# Side-chain swaps in a minibinder against a saposin B-type protein

Our target was a saposin B-type domain-containing protein from a Bacilli bacterium.

Target sequence: MVVENALHQDCIDYLHDLNQICLECIDFSLSSLDLRLRGQLIRLLNECSNYTIFLAQAFINNSPYLKDFTSLCTKVIEDTKTECAKFSDEKTALTGQVCEETLDIIYEFLENN

Starting minibinder: MSRELRQLIYEFVINVVFRNDFSDEQMEQMRLFLIRLQKGEDIEKAERKADRLAERIANGEVDEFFEEEFANQ

Computed backbone of the complex, before any changes:
Amino acid sequence: MVVENALHQDCIDYLHDLNQICLECIDFSLSSLDLRLRGQLIRLLNECSNYTIFLAQAFINNSPYLKDFTSLCTKVIEDTKTECAKFSDEKTALTGQVCEETLDIIYEFLENN
Amino acid sequence: MSRELRQLIYEFVINVVFRNDFSDEQMEQMRLFLIRLQKGEDIEKAERKADRLAERIANGEVDEFFEEEFANQ
């Protein structure tokens, strides 16, 4: 078994948490009174959920392309955070917070690799 | 909600709901319909309901669809 450093495991854990809350935020948004306004948010949440689970798998497998995959995913997570900020409900605000926390840890990964 | 059901509802919302101009009342009825789909557990039934609504929207019959859907509880 390859022993991952603490930063590597933190990235995996945050990415799984972000994947989960993105899916929860989609479900919340689909039943919201302001559904008409959530088209871009829903599209970004869907992409973010797909990329975060993919990137978590890449960390688990110690992909030789991990740095490139991580860099690409920062753009999707940043855009998702920015879109979340346009809404005031608790679920969407929490999703944006998890985006920010995940970005903090994956930027730390990129700085050290 | 199952991953398959979420994907079905997501695709319907992106490709049908957001590609049409609905009144505020129609959007509220749409929201209630989507909640019904989300609470259903039979993905084939959800797909058939979504397909029927998409057809009725294309035919200009969205108000009639919602009247039937919500009156026949």

All the structures and binding effects here were predicted by computer, and none was measured at the bench.

1. We began with G40S, at a binder loop position that had no lasting contact with the target. The short version for G40S: likely no change in binding. Serine stayed clear of the target too, so the starting design remained our baseline.

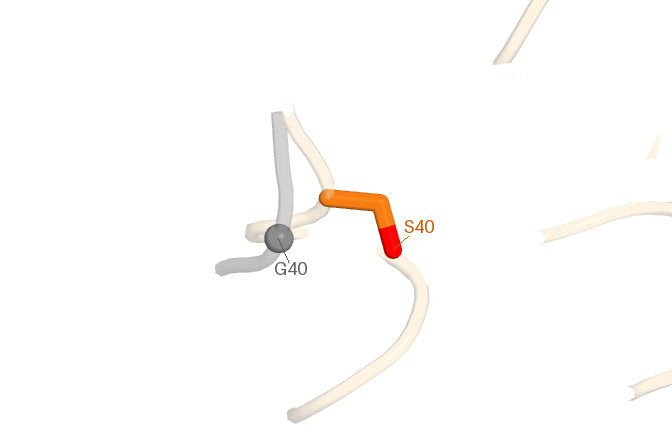
G40S, with no target residue near enough to draw; close-ups show the old side chain in gray, the new one in orange and target residues in blue. These views use one predicted model apiece and draw its polar contacts as dashes; the text counts only contacts that most of the models share.

2. Next came F22L, in the loop between the binder's first two helices, where F22 made a backbone hydrogen bond to target R36. What F22L produced was essentially unaltered predicted binding. Leucine kept the bond, which makes sense for an interaction of the main chain. We left the baseline alone.

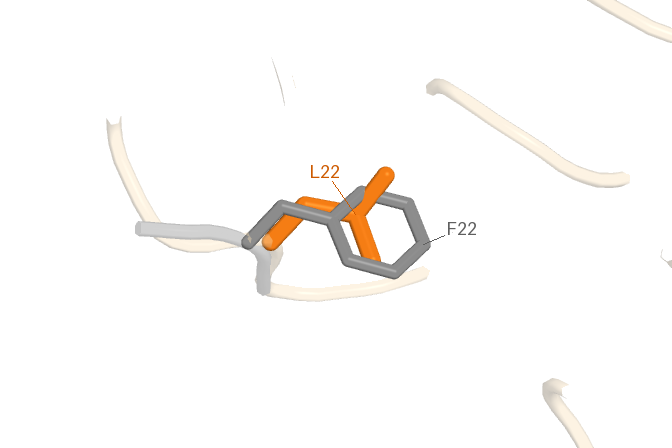
F22L, with no target residue close enough to show.

3. R31L took us into the binder's second helix. R31 hydrogen-bonded to the backbone of target S31 and lay against target S31, S32 and L33. For the R31L variant, binding probably deteriorated. Leucine reached the same residues, but its hydrocarbon side chain could not supply the hydrogen bond. Binder F18 also lost touch with target R36, and binder M27 with target L35. Arginine's polar tip apparently mattered, and it stayed.

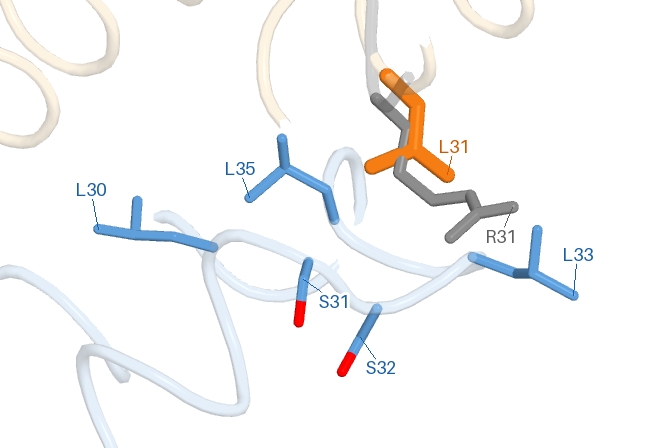
R31L beside target L30, S31, S32, L33 and L35.

4. In the binder's first helix we tried Y10V, replacing a tyrosine that rested against target I42 and N46. Owing to Y10V, the modelled complex strengthened greatly. Valine touched only N46, while binder R31 picked up target L35. Perhaps the bulky ring had kept the helices from settling together, though the contacts alone don't explain so large a gain. This variant became the baseline.

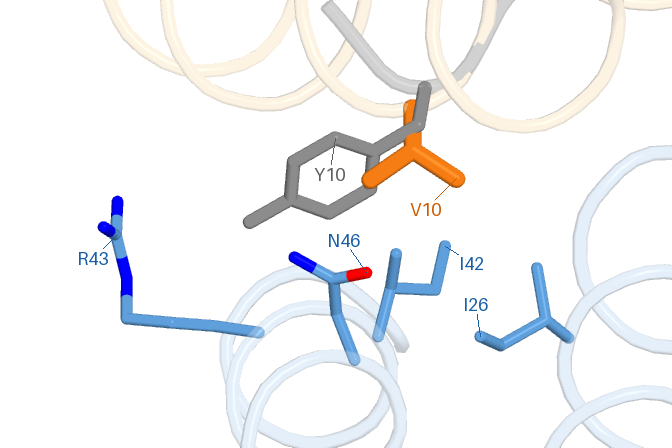
Y10V with target I26, I42, R43 and N46.

5. One turn along that helix, I14Q replaced an isoleucine that leaned on target R43. Predicted binding verdict for I14Q: steady. Glutamine kept that contact and added hydrogen bonds to R43 and the backbone of target G39. A polar group gives up bonds to water when it enters an interface, which may have cancelled the benefit. The swap was not kept.

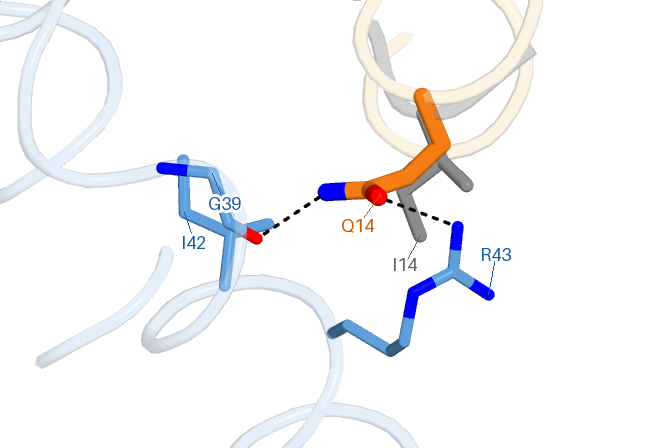
I14Q near target G39, I42 and R43.

6. We returned to binder R31 with R31T. In this baseline, the arginine bonded to the backbone of target S31 and touched S31, L33 and L35. Once the binder was changed by R31T, what followed for predicted binding was impairment. Threonine only rested against S31, without the hydrogen bond. It has a hydroxyl to offer, but presumably lacked the reach, so we kept arginine.

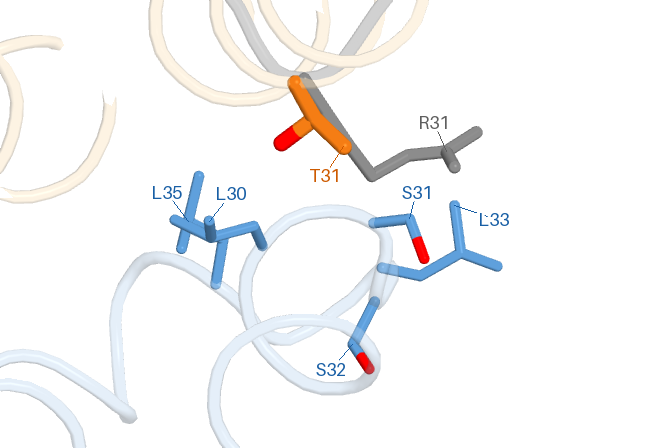
R31T alongside target L30, S31, S32, L33 and L35.

7. V13I added a carbon to a valine in the binder's first helix that sat against target L30. The short version for V13I: likely much worse binding. Isoleucine still met L30, and no new partner appeared. The contacts don't show the cause, but a snug site could leave the extra carbon nowhere to go. The baseline stood.

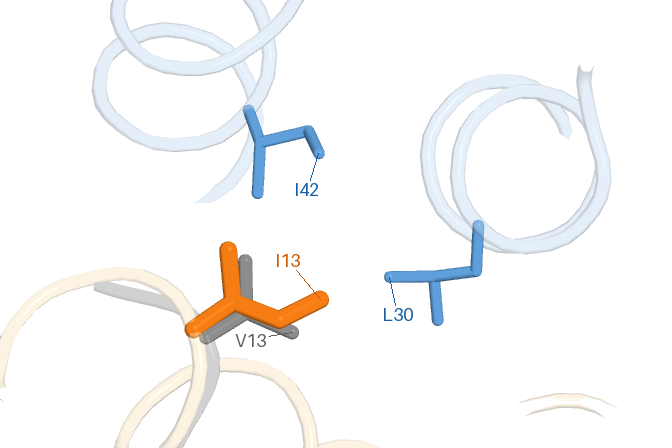
V13I facing target L30 and I42.

8. V13A trimmed that same valine at target L30. What V13A produced was tighter predicted binding. Alanine merely grazed L30, but binder F18 gained contacts with target R38 and I42. So alanine outdid valine, and valine outdid isoleucine, suggesting that less bulk here let the neighboring ring settle in. The new baseline carried both Y10V and V13A.

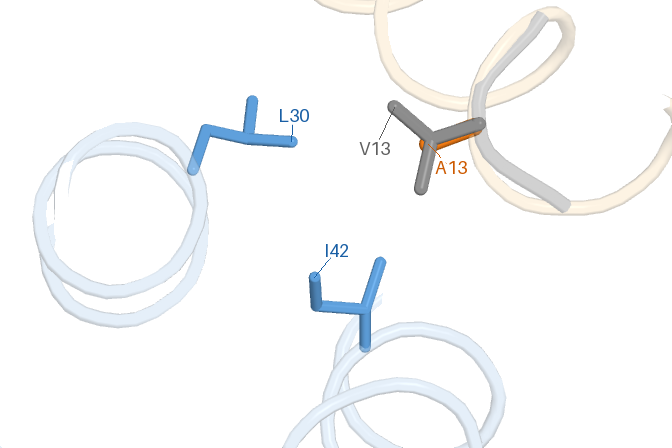
V13A with target L30 and I42.

9. R31D reversed the charge of the binder arginine, which was bonded to the target's S31 backbone and lay across S31, S32, L33 and L35. For the R31D variant, binding probably deteriorated sharply. Aspartate touched only L35, and binder F18 lost target R38. Short and ordinarily unable to donate a hydrogen bond, aspartate seemed a poor stand-in on both counts. We discarded it.

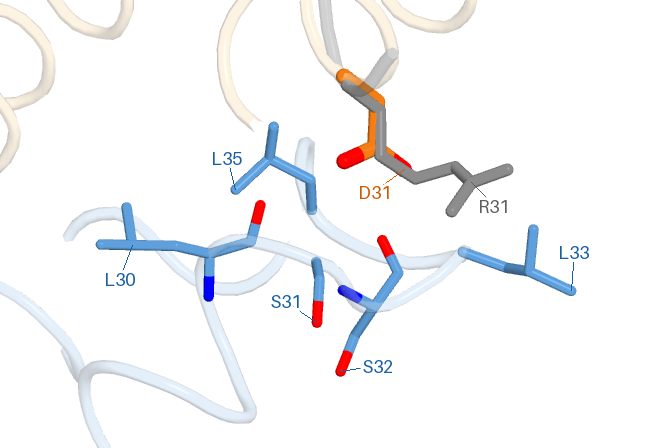
R31D amid target L30, S31, S32, L33 and L35.

10. We revisited I14Q on the current baseline, where binder I14 still lay against target R43. With I14Q, the modelled complex stayed about as strong as before. Glutamine again touched R43 and hydrogen-bonded to it and to the target's G39 backbone, and binder V10 now reached target I42. In both backgrounds, then, the added bonds brought no clear predicted benefit, and isoleucine remained.

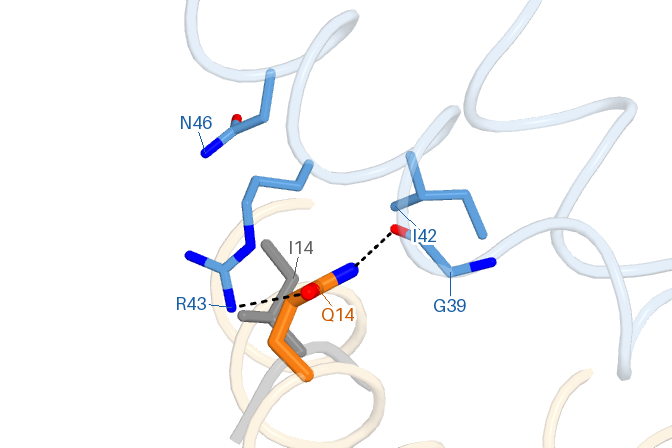
I14Q with target G39, I42, R43 and N46.

11. M30V changed a methionine in the binder's second helix that had no regular partner on the target. Predicted binding verdict for M30V: steady. Valine just brushed target L35, probably too lightly to matter. The baseline was unchanged.

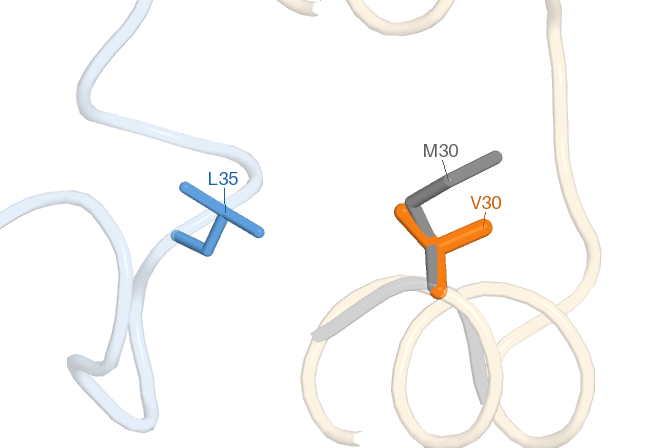
M30V next to target L35.

12. V62A lay in the binder's fourth helix, where the valine did not engage the target. The binder was changed by V62A, and what followed for computed binding was no net effect. Alanine was just as uninvolved, consistent with a position outside the interface. We did not carry it forward.

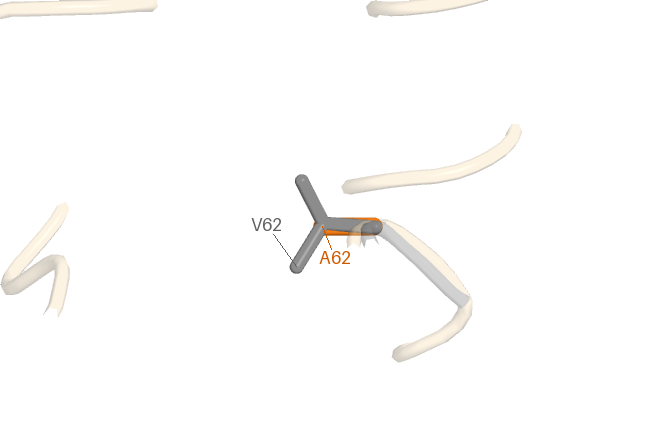
V62A, with no target residue within drawing distance.

13. F18T replaced a ring in the binder's first helix that spread over target L35, R38, G39 and I42. The short version for F18T: likely far worse binding. Threonine held on to G39 alone, and binder M1 lost target D27. Elsewhere, binder Q7 hydrogen-bonded to target N46, binder I14 met target I42, and binder Q38 met target L30, but these did not compensate. Glycine leaves room on a helix surface, and the ring had probably filled that hollow as a small polar residue could not. Phenylalanine stayed.

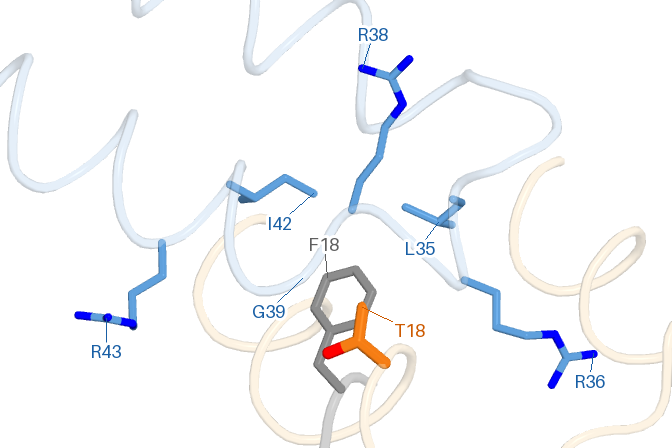
F18T with target L35, R36, R38, G39, I42 and R43.

14. F22Y added a hydroxyl to the binder loop residue that made a backbone hydrogen bond to target R36. What F22Y produced was weaker predicted binding. The bond survived, so the contacts offer no explanation. Leucine had been tolerated on the starting design, so this spot may prefer a nonpolar side chain for the binder's own packing. We kept F22.

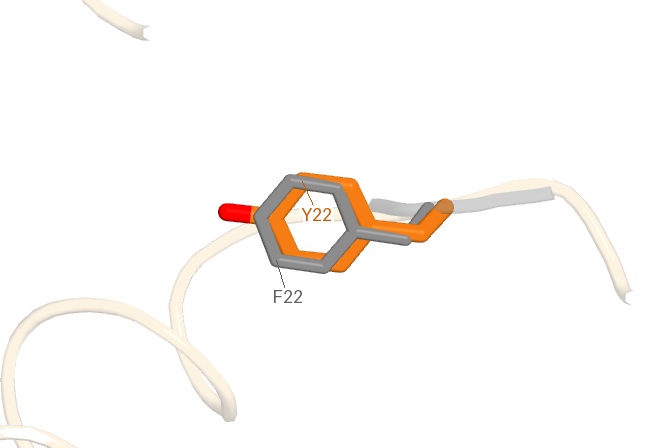
F22Y, with no target residue near enough to appear.

15. M27H altered a methionine in the binder's second helix that nestled against target L35 and R36. For the M27H variant, binding probably deteriorated. Histidine kept R36 but not L35. The backbone hydrogen bonds from binder F22 and S23 to R36 disappeared, as did binder F18's contact with target R38, although binder Q38 gained a bond to the target's L30 backbone. A rigid, polar ring probably fitted less well than the flexible, greasy methionine, which we retained.

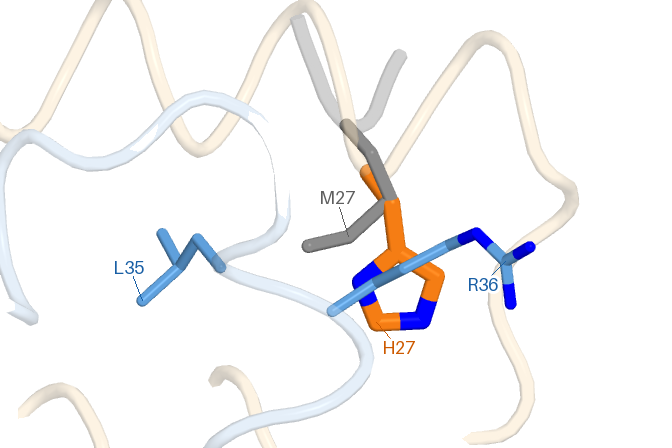
M27H beside target L35 and R36.

16. R31K kept the positive charge at the binder position that bonded to the target's S31 backbone and covered S31, S32, L33 and L35. Owing to R31K, the modelled complex weakened greatly. Lysine only skimmed those residues and target L30, and the hydrogen bond was gone. Charge alone was apparently not enough. Every replacement here had lost that bond, pointing to arginine's reach and its flat, donor-rich tip. The baseline held.

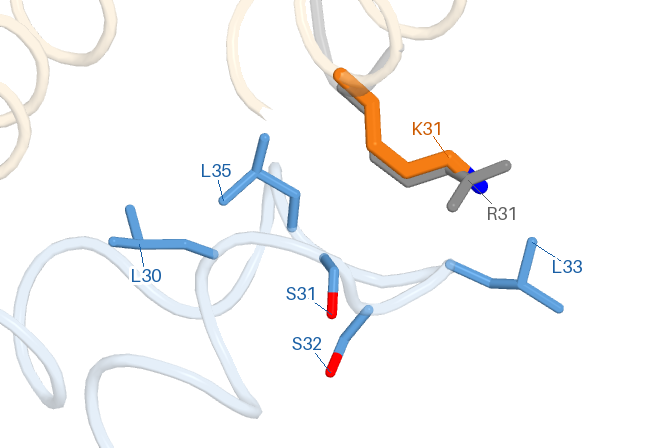
R31K among target L30, S31, S32, L33 and L35.

17. M27D put an acid in place of the binder methionine lying against target L35 and R36. Predicted binding verdict for M27D: worsened. Aspartate touched R36 and formed a salt bridge with it. Yet, as with histidine, the L35 contact went, along with the bonds from binder F22 and S23 to R36 and binder F18's contact with target R38. The charge pair apparently could not replace methionine's nonpolar fit, and we set it aside.

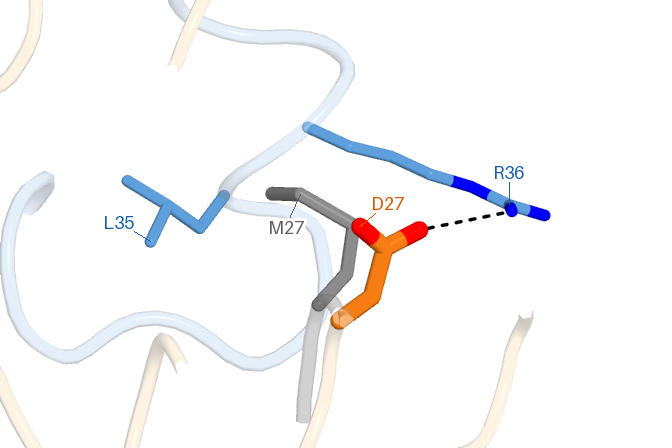
M27D with target L35 and R36.

The best design overall was therefore the baseline carrying Y10V and V13A. It was predicted to bind far better than the start, and its interface was modelled with confidence.

Final minibinder: MSRELRQLIVEFAINVVFRNDFSDEQMEQMRLFLIRLQKGEDIEKAERKADRLAERIANGEVDEFFEEEFANQ

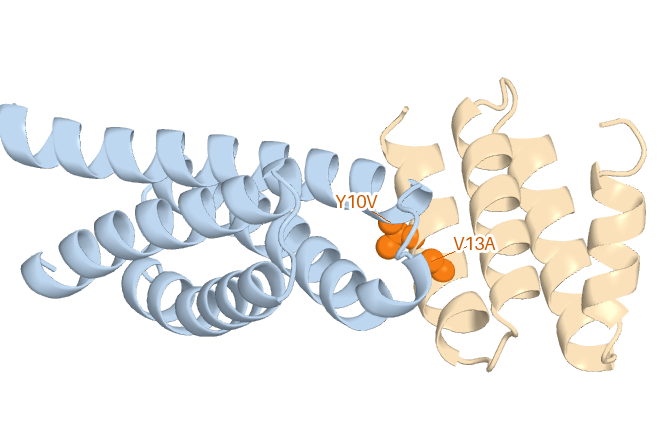
The final complex, with the target in pale blue, the binder in pale orange and the side chains that differ from the start as orange spheres.

So what did this target want? The predictions favored a large, nonpolar ring at binder position 18, over target L35, R38, G39 and I42. They favored arginine at binder 31, bonding to the target's S31 backbone, and methionine at binder 27, against target L35 and R36. They also favored restraint in the first helix, with valine at 10 facing target N46 and alanine at 13 near target L30. Binder position 14 accepted either isoleucine or glutamine.

Around these sat the salt bridges from binder R6 to target D27 and binder D24 to target R36, and the backbone bonds from binder F22 and S23 to R36. Binder I9 met target L30, and binder I35 met target S31. Of these residues only F22 was swapped, so their individual worth remained largely untested.

The predictions argued against bulk at binder 10 and 13, a small polar residue at 18, tyrosine at 22, polar residues at 27, and every substitute tried at 31, even lysine. On this surface, they rewarded a good fit more than an added hydrogen bond or salt bridge.